# Mutations in a nanobody against a Prevotellaceae pyrophosphokinase

The target is 2-amino-4-hydroxy-6-hydroxymethyldihydropteridine pyrophosphokinase from Prevotellaceae.

Target sequence: MKVHEVIISLASNENQEANMAKAREQLTQLMVEVHFTSAIWTEPVNTSRKEPYLNQLCKGTTTFGEGLLCEVLKETEKRLGRTRNEDGIVAIDLDLLQYDDQRHHLRDWSRDYVKNLLNEL

Starting nanobody, numbered sequentially along the chain: EVQLLESGGGEVQPGGSLRLSCAASGFSMYYIPLHWYRQAPGKQREWVSTIGHENAASYASSVKGRFTISRDNAKNTLYLQMSSLRAEDTAVYYCAKKTASGARGEIGFYWGQGTLVTVKP

The two are predicted to dock like this:
Amino acid sequence: MKVHEVIISLASNENQEANMAKAREQLTQLMVEVHFTSAIWTEPVNTSRKEPYLNQLCKGTTTFGEGLLCEVLKETEKRLGRTRNEDGIVAIDLDLLQYDDQRHHLRDWSRDYVKNLLNEL
Amino acid sequence: EVQLLESGGGEVQPGGSLRLSCAASGFSMYYIPLHWYRQAPGKQREWVSTIGHENAASYASSVKGRFTISRDNAKNTLYLQMSSLRAEDTAVYYCAKKTASGARGEIGFYWGQGTLVTVKP
Repeated sequence: MKVHEVIISLASNENQEANMAKAREQLTQLMVEVHFTSAIWTEPVNTSRKEPYLNQLCKGTTTFGEGLLCEVLKETEKRLGRTRNEDGIVAIDLDLLQYDDQRHHLRDWSRDYVKNLLNEL
Repeated sequence: EVQLLESGGGEVQPGGSLRLSCAASGFSMYYIPLHWYRQAPGKQREWVSTIGHENAASYASSVKGRFTISRDNAKNTLYLQMSSLRAEDTAVYYCAKKTASGARGEIGFYWGQGTLVTVKP
């Protein structure tokens, strides 16, 4: 069985604990092996919105190819209620940060909370 | 509610064959990694086989070449075809699905009730 190592970022600024729990379950269903970091609160960047983000990382192995995994993550975001980006409301964001040796979302890798959570993996 | 129901266990002579079934309800098993475990009397539960996306399969070394994991997505049923059975295969066999729980997303399993396989001398 060929598996691929992945790191996925989870974030929510709406119904954060409930939406993160739903997201964790959906990601667990995509993985053969799976581990989550602690979840940490961060303040919104460049906005006056009062709703903080809850953030978490997932490290695991999947049998999905990269393209299909990205499509499934996007569909999972929609299923979990991400329908309006104009309000700044993020029911859930699921970002593929790493697939095997390929990094994505390079700006996120430099953020302090991402570095801290990566140390837990 | 997630439920898993194993069946197909029984008594068999050494060298014989059995097919175990696991009927799932409360989720679609399409693309989800699913597992077979077994527990012999007085021993710890041990991993037997995993099926992943696109029906990619892996096996414990003790059963490789003798057991075949498969699923029928239309029937929402997981199978374990066992052949060339040996006395050491005597165990209660469980199908399993991973789940995440708690605020950190600790990984656990949904288990079925198990089905007993006895290989007689």

All structures and effects on binding described here come from computation, not from experiment.

## Gly102→Asn

Gly102→Asn, in the binder's CDR3, is predicted to be very harmful. The glycine backbone hydrogen-bonds to the target's helical Arg24, whereas the variant cannot be placed reliably. The loop may need glycine's conformational freedom here.

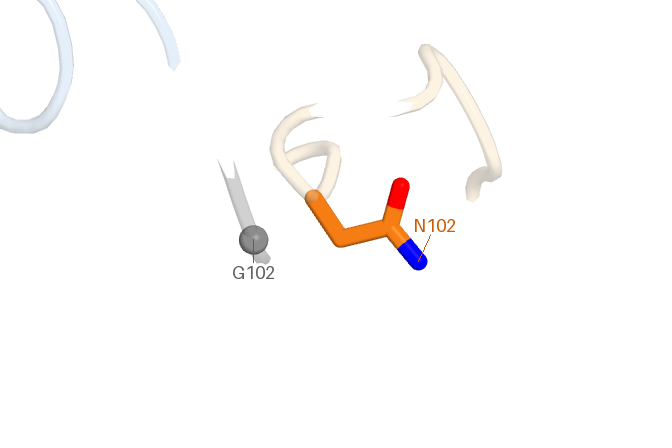
Gly102→Asn, with the old side chain gray and the new orange; target residues, blue in other close-ups, are too distant to appear. Each close-up shows one of several predicted models, with close polar atoms joined by dashes; the text goes by what most predictions agree on, which may be fewer bonds.

## His53→Trp

His53→Trp, in CDR2, brings a large predicted loss. Histidine rests against target Phe64 and Leu68, its backbone hydrogen-bonded to Thr63. No dependable complex emerges with tryptophan, whose larger ring may not fit.

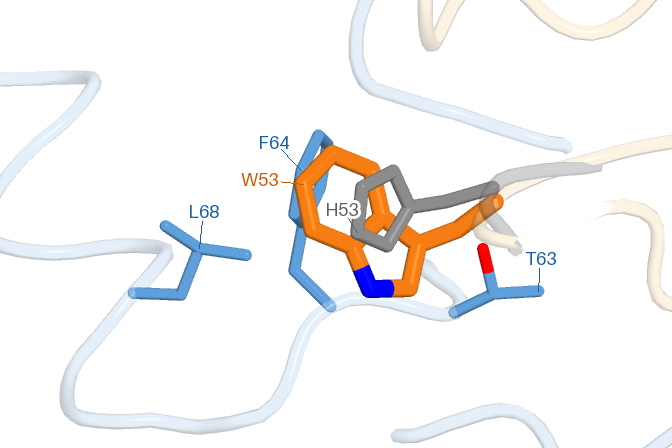
His53→Trp overlaid on the starting pose, with target Thr63, Phe64 and Leu68.

## Lys98→His

With Lys98→His in CDR3, predicted affinity decreases sharply. Lysine grips a target strand through a hydrogen bond to the Val32 backbone and a salt bridge to Glu33. Histidine, shorter and mostly neutral, probably reproduces neither.

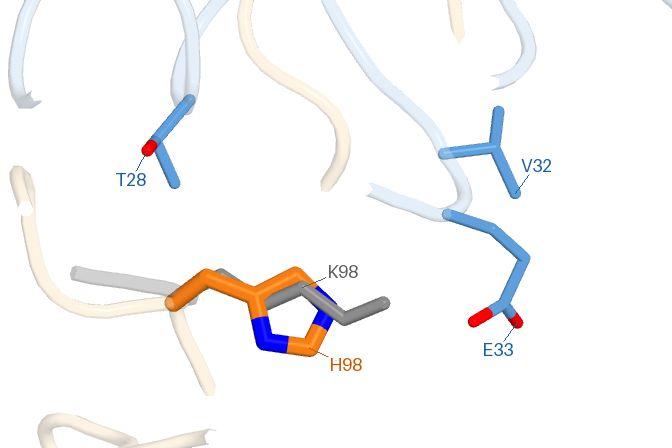
Lys98→His overlaid on the starting pose, with target Thr28, Val32 and Glu33.

## Glu54→Asp

Glu54→Asp, in CDR2, is predicted to strengthen binding. Glutamate has no lasting contact with the target, and the shorter aspartate only grazes its Thr63. Next door, binder His53 gains a hydrogen bond and packing with Thr63 while leaving target Leu68. Binder Tyr31 also parts from target Leu30, and binder Ala103 loses its backbone hydrogen bond to target Arg24.

The benefit may be indirect, with a shorter side chain of the same charge letting the loop settle against Thr63. This variant replaces the starting design as the template, the best design so far.

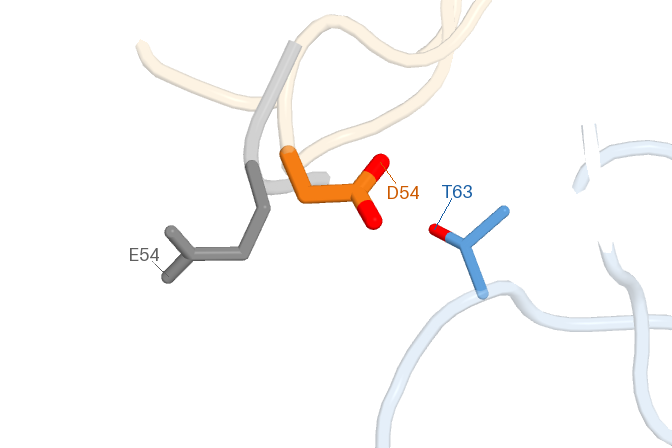
Glu54→Asp beside target Thr63.

## Gly52→Lys

Gly52→Lys makes the nanobody far less likely to bind, by the model. This CDR2 glycine lightly brushes target Met1 and Thr63, and there is probably too little room for a long, charged side chain.

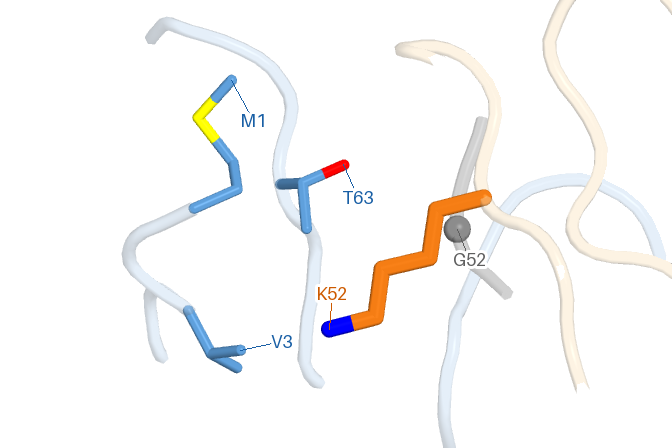
Gly52→Lys with target Met1, Val3 and Thr63.

## His53→Leu/Arg104→Thr

The pair His53→Leu/Arg104→Thr is predicted to weaken binding greatly. In the template, His53 hydrogen-bonds to target Thr63 and lies against Phe64, while Arg104 in CDR3 meets target Ser38 and bonds through its backbone to Gln56. Leucine lacks a polar ring and threonine lacks arginine's reach, but their effects cannot be separated.

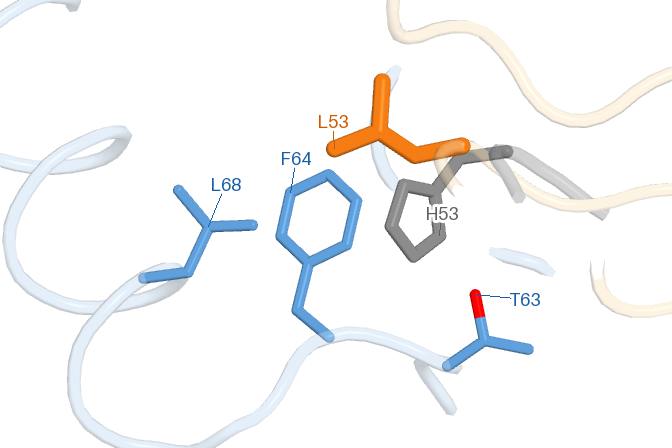
His53→Leu with target Thr63, Phe64 and Leu68.

## Gly105→Glu

A large predicted loss follows Gly105→Glu in CDR3. The glycine only skims target Arg24 and Phe36, so its contacts explain little. Glutamate may crowd the site or distort the loop, despite the positive charge nearby.

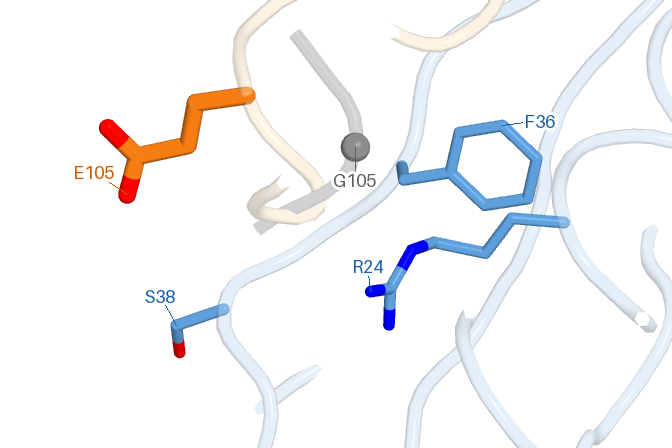
Gly105→Glu superimposed on the template's pose, with target Arg24, Phe36 and Ser38.

## Gly52→Gln

Gly52→Gln is predicted to be strongly harmful. Where glycine sits close to target Met1 and Thr63, neutral glutamine, like lysine, yields no trustworthy pose. That points to size more than charge as the difficulty.

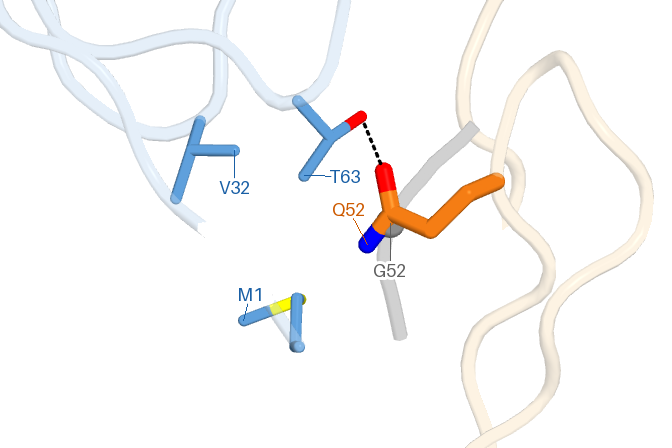
Gly52→Gln with target Met1, Val32 and Thr63.

## His53→Tyr

Predicted affinity decreases steeply with His53→Tyr. Tyrosine keeps an aromatic ring that could meet target Phe64, but its hydroxyl lies well beyond histidine's nitrogens and is probably misplaced for the hydrogen bond to target Thr63.

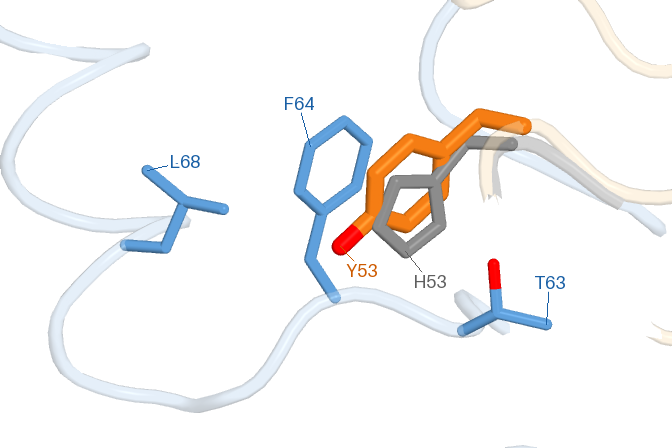
His53→Tyr superimposed on the template's pose, with target Thr63, Phe64 and Leu68.

## Lys98→Phe

By the model, the Lys98→Phe variant is much less likely to bind. A phenyl ring can neither donate a hydrogen bond to the target's Val32 backbone nor form a salt bridge with Glu33. Together with the histidine result, this suggests that lysine's charged tip matters.

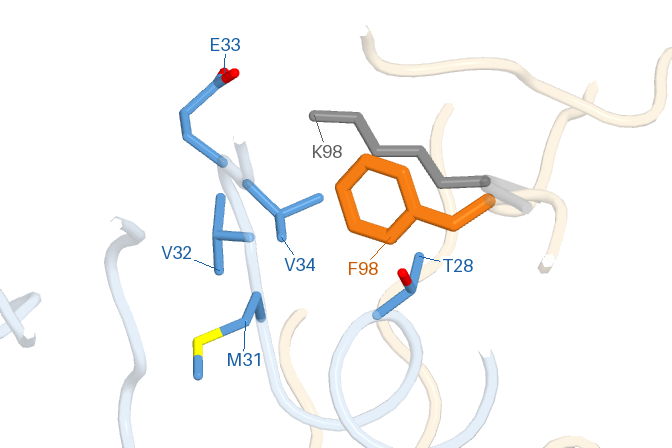
Lys98→Phe laid onto the template's pose, with target Thr28, Met31, Val32, Glu33 and Val34.

## Ser58→Tyr

Ser58→Tyr, in CDR2, is predicted to weaken binding severely. The small serine nestles against target Met1. Aromatic rings often pair well with methionine, but this variant has no reliable placement, perhaps because the ring is too bulky.

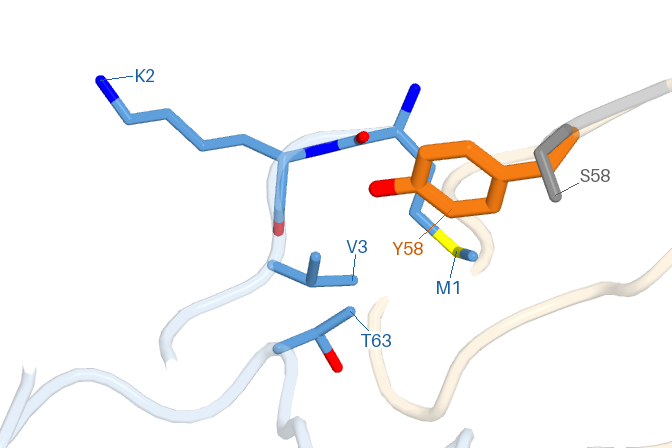
Ser58→Tyr laid onto the template's pose, with target Met1, Lys2, Val3 and Thr63.

## Ala57→Pro

Ala57→Pro, also in CDR2, gives a large predicted loss. Alanine's glancing contact with target Met1 hardly accounts for it. Proline removes an amide hydrogen and restricts the backbone, which may reshape the loop.

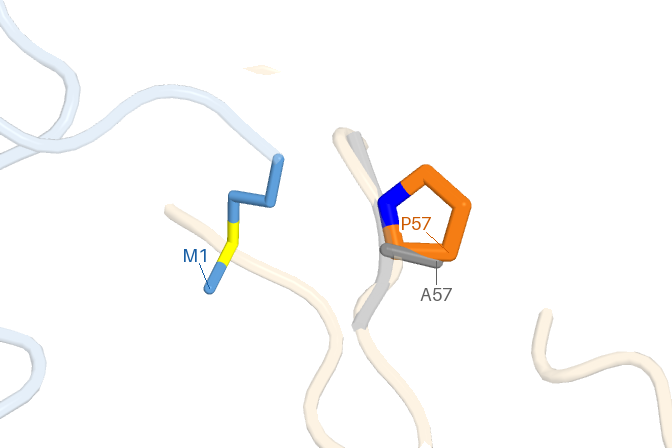
Ala57→Pro overlaid on the template's pose, with target Met1.

## His53→Thr

His53→Thr is predicted to be highly harmful. Threonine can form hydrogen bonds, but it is probably too short to engage target Thr63 while covering Phe64 as histidine does.

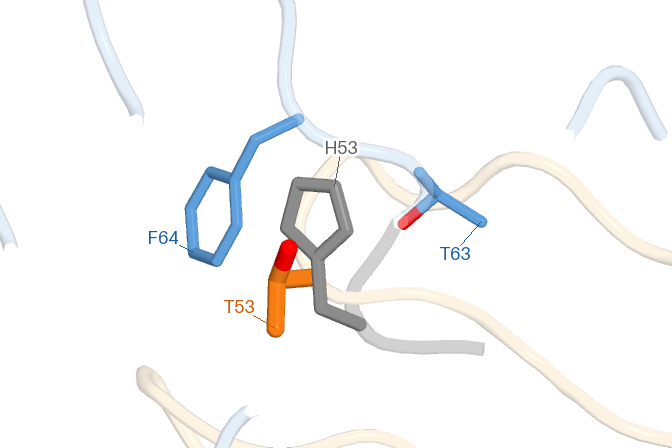
His53→Thr with target Thr63 and Phe64.

## His53→Ser/Ala57→Leu

With His53→Ser/Ala57→Leu, predicted affinity decreases greatly. Serine gives up the ring that lies against target Thr63 and Phe64, and leucine adds bulk near target Met1. The other His53 variants make serine a plausible cause, though neither mutation is tested alone.

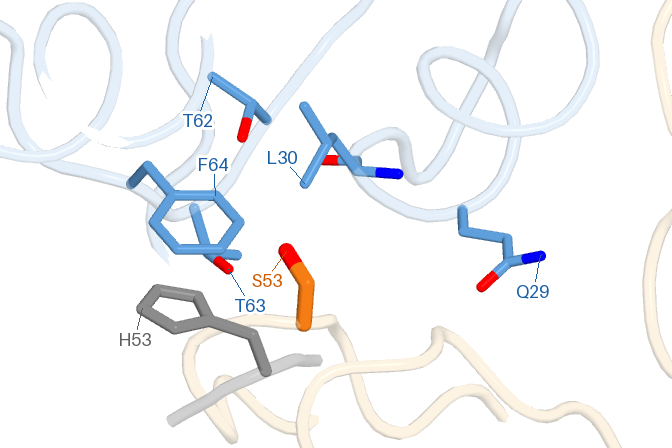
His53→Ser overlaid on the template's pose, with target Gln29, Leu30, Thr62, Thr63 and Phe64.

## His53→Val

His53→Val produces a heavy predicted loss. Valine offers a nonpolar surface to target Phe64 but no side-chain hydrogen bond to Thr63. Hydrophobicity alone seems a poor substitute for histidine's flat, polar ring.

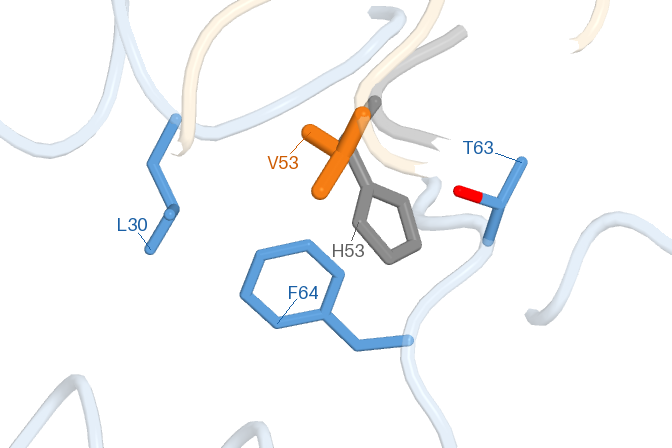
His53→Val with target Leu30, Thr63 and Phe64.

## Gly52→Ala/Asn55→Gly

Gly52→Ala/Asn55→Gly, both in CDR2, is predicted to be helpful. Alanine fits against target Met1 and Thr63, which glycine only brushed, while binder position 55 has no persistent target contact before or after. Elsewhere, binder Tyr31 reaches target Val72, and binder Asp54 and Lys97 gain hydrogen bonds to target Thr63 and Gln29, respectively.

A methyl group may fill a space too small for lysine or glutamine, and Gly55 may ease the loop's turn. Neither can be credited alone, and both pass into the template alongside Asp54.

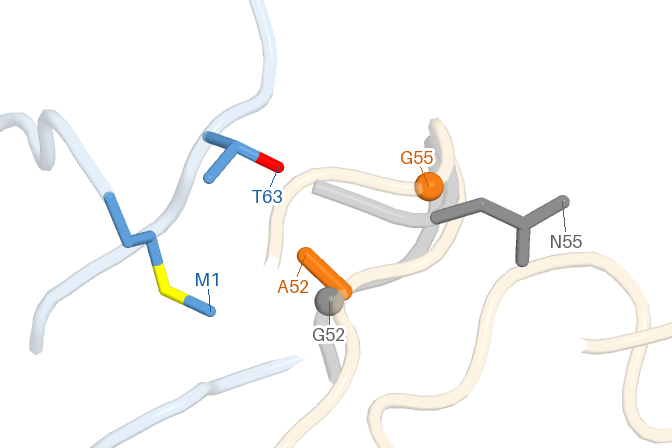
Gly52→Ala/Asn55→Gly with target Met1 and Thr63.

## Pro33→Val

Pro33→Val, in CDR1, is a predicted gain. Proline lies against target Leu30, Met31 and Val32. Valine keeps the Met31 and Val32 contacts and adds a hydrogen bond between its backbone and that of target Gln29, near the end of a helix. Unlike proline, valine has an amide hydrogen to donate, which plausibly explains the benefit.

The backbone hydrogen bond to target Gln56 also shifts from binder Arg104 to Ala103, while binder Ala52 and Ala100 lose their packing with target Met1 and Thr28, respectively. The mutation is kept.

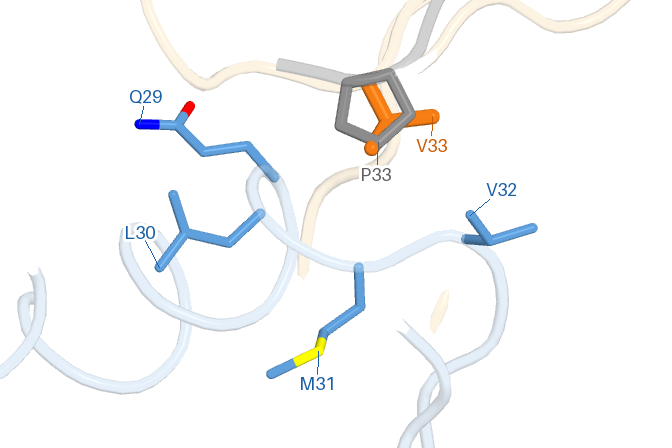
Pro33→Val with target Gln29, Leu30, Met31 and Val32.

## Pro33→Val/Gly52→Ala/Glu54→Asp/Asn55→Gly

The best design overall combines these mutations and, by the model, is far more likely to bind than the starting nanobody. Its interface is predicted with confidence.

Final sequence: EVQLLESGGGEVQPGGSLRLSCAASGFSMYYIVLHWYRQAPGKQREWVSTIAHDGAASYASSVKGRFTISRDNAKNTLYLQMSSLRAEDTAVYYCAKKTASGARGEIGFYWGQGTLVTVKP

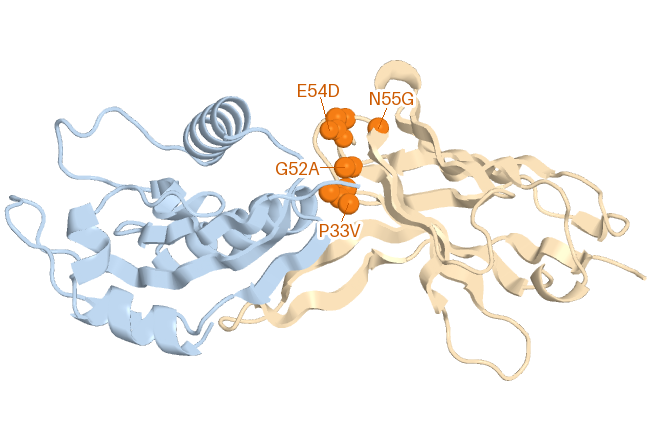
The final complex, with the target pale blue, the binder pale orange and side chains that differ from the start as orange spheres.

## What the target wants from a binder

In CDR3, the predictions favor long, positive side chains facing the target's acids: binder Lys97 with Glu25, Lys98 with Glu33 and Arg104 with Glu120. Of these, only Lys98 is tested alone, and it tolerates neither histidine nor phenylalanine. The loop's backbone hydrogen-bonds to target Arg24, Glu25 and Gln56, and binder Ile107 supplies a nonpolar partner for target Val34 and Phe36.

In CDR1, they favor a compact hydrophobic residue at position 33 with a backbone amide free to meet target Gln29, while binder Tyr31 covers target Phe64 and Val72. In CDR2, they favor a close fit around target Thr63: a small residue at 52 (alanine, accompanied by Gly55), histidine at 53 and aspartate at 54.

The predictions argue against replacing binder His53, whether by a larger aromatic, an aliphatic or a small polar residue. They also disfavor long side chains at 52, tyrosine at 58, proline at 57, and asparagine or glutamate in place of Gly102 or Gly105, respectively. Modest changes that preserve the polar anchors fare better in the model than added bulk.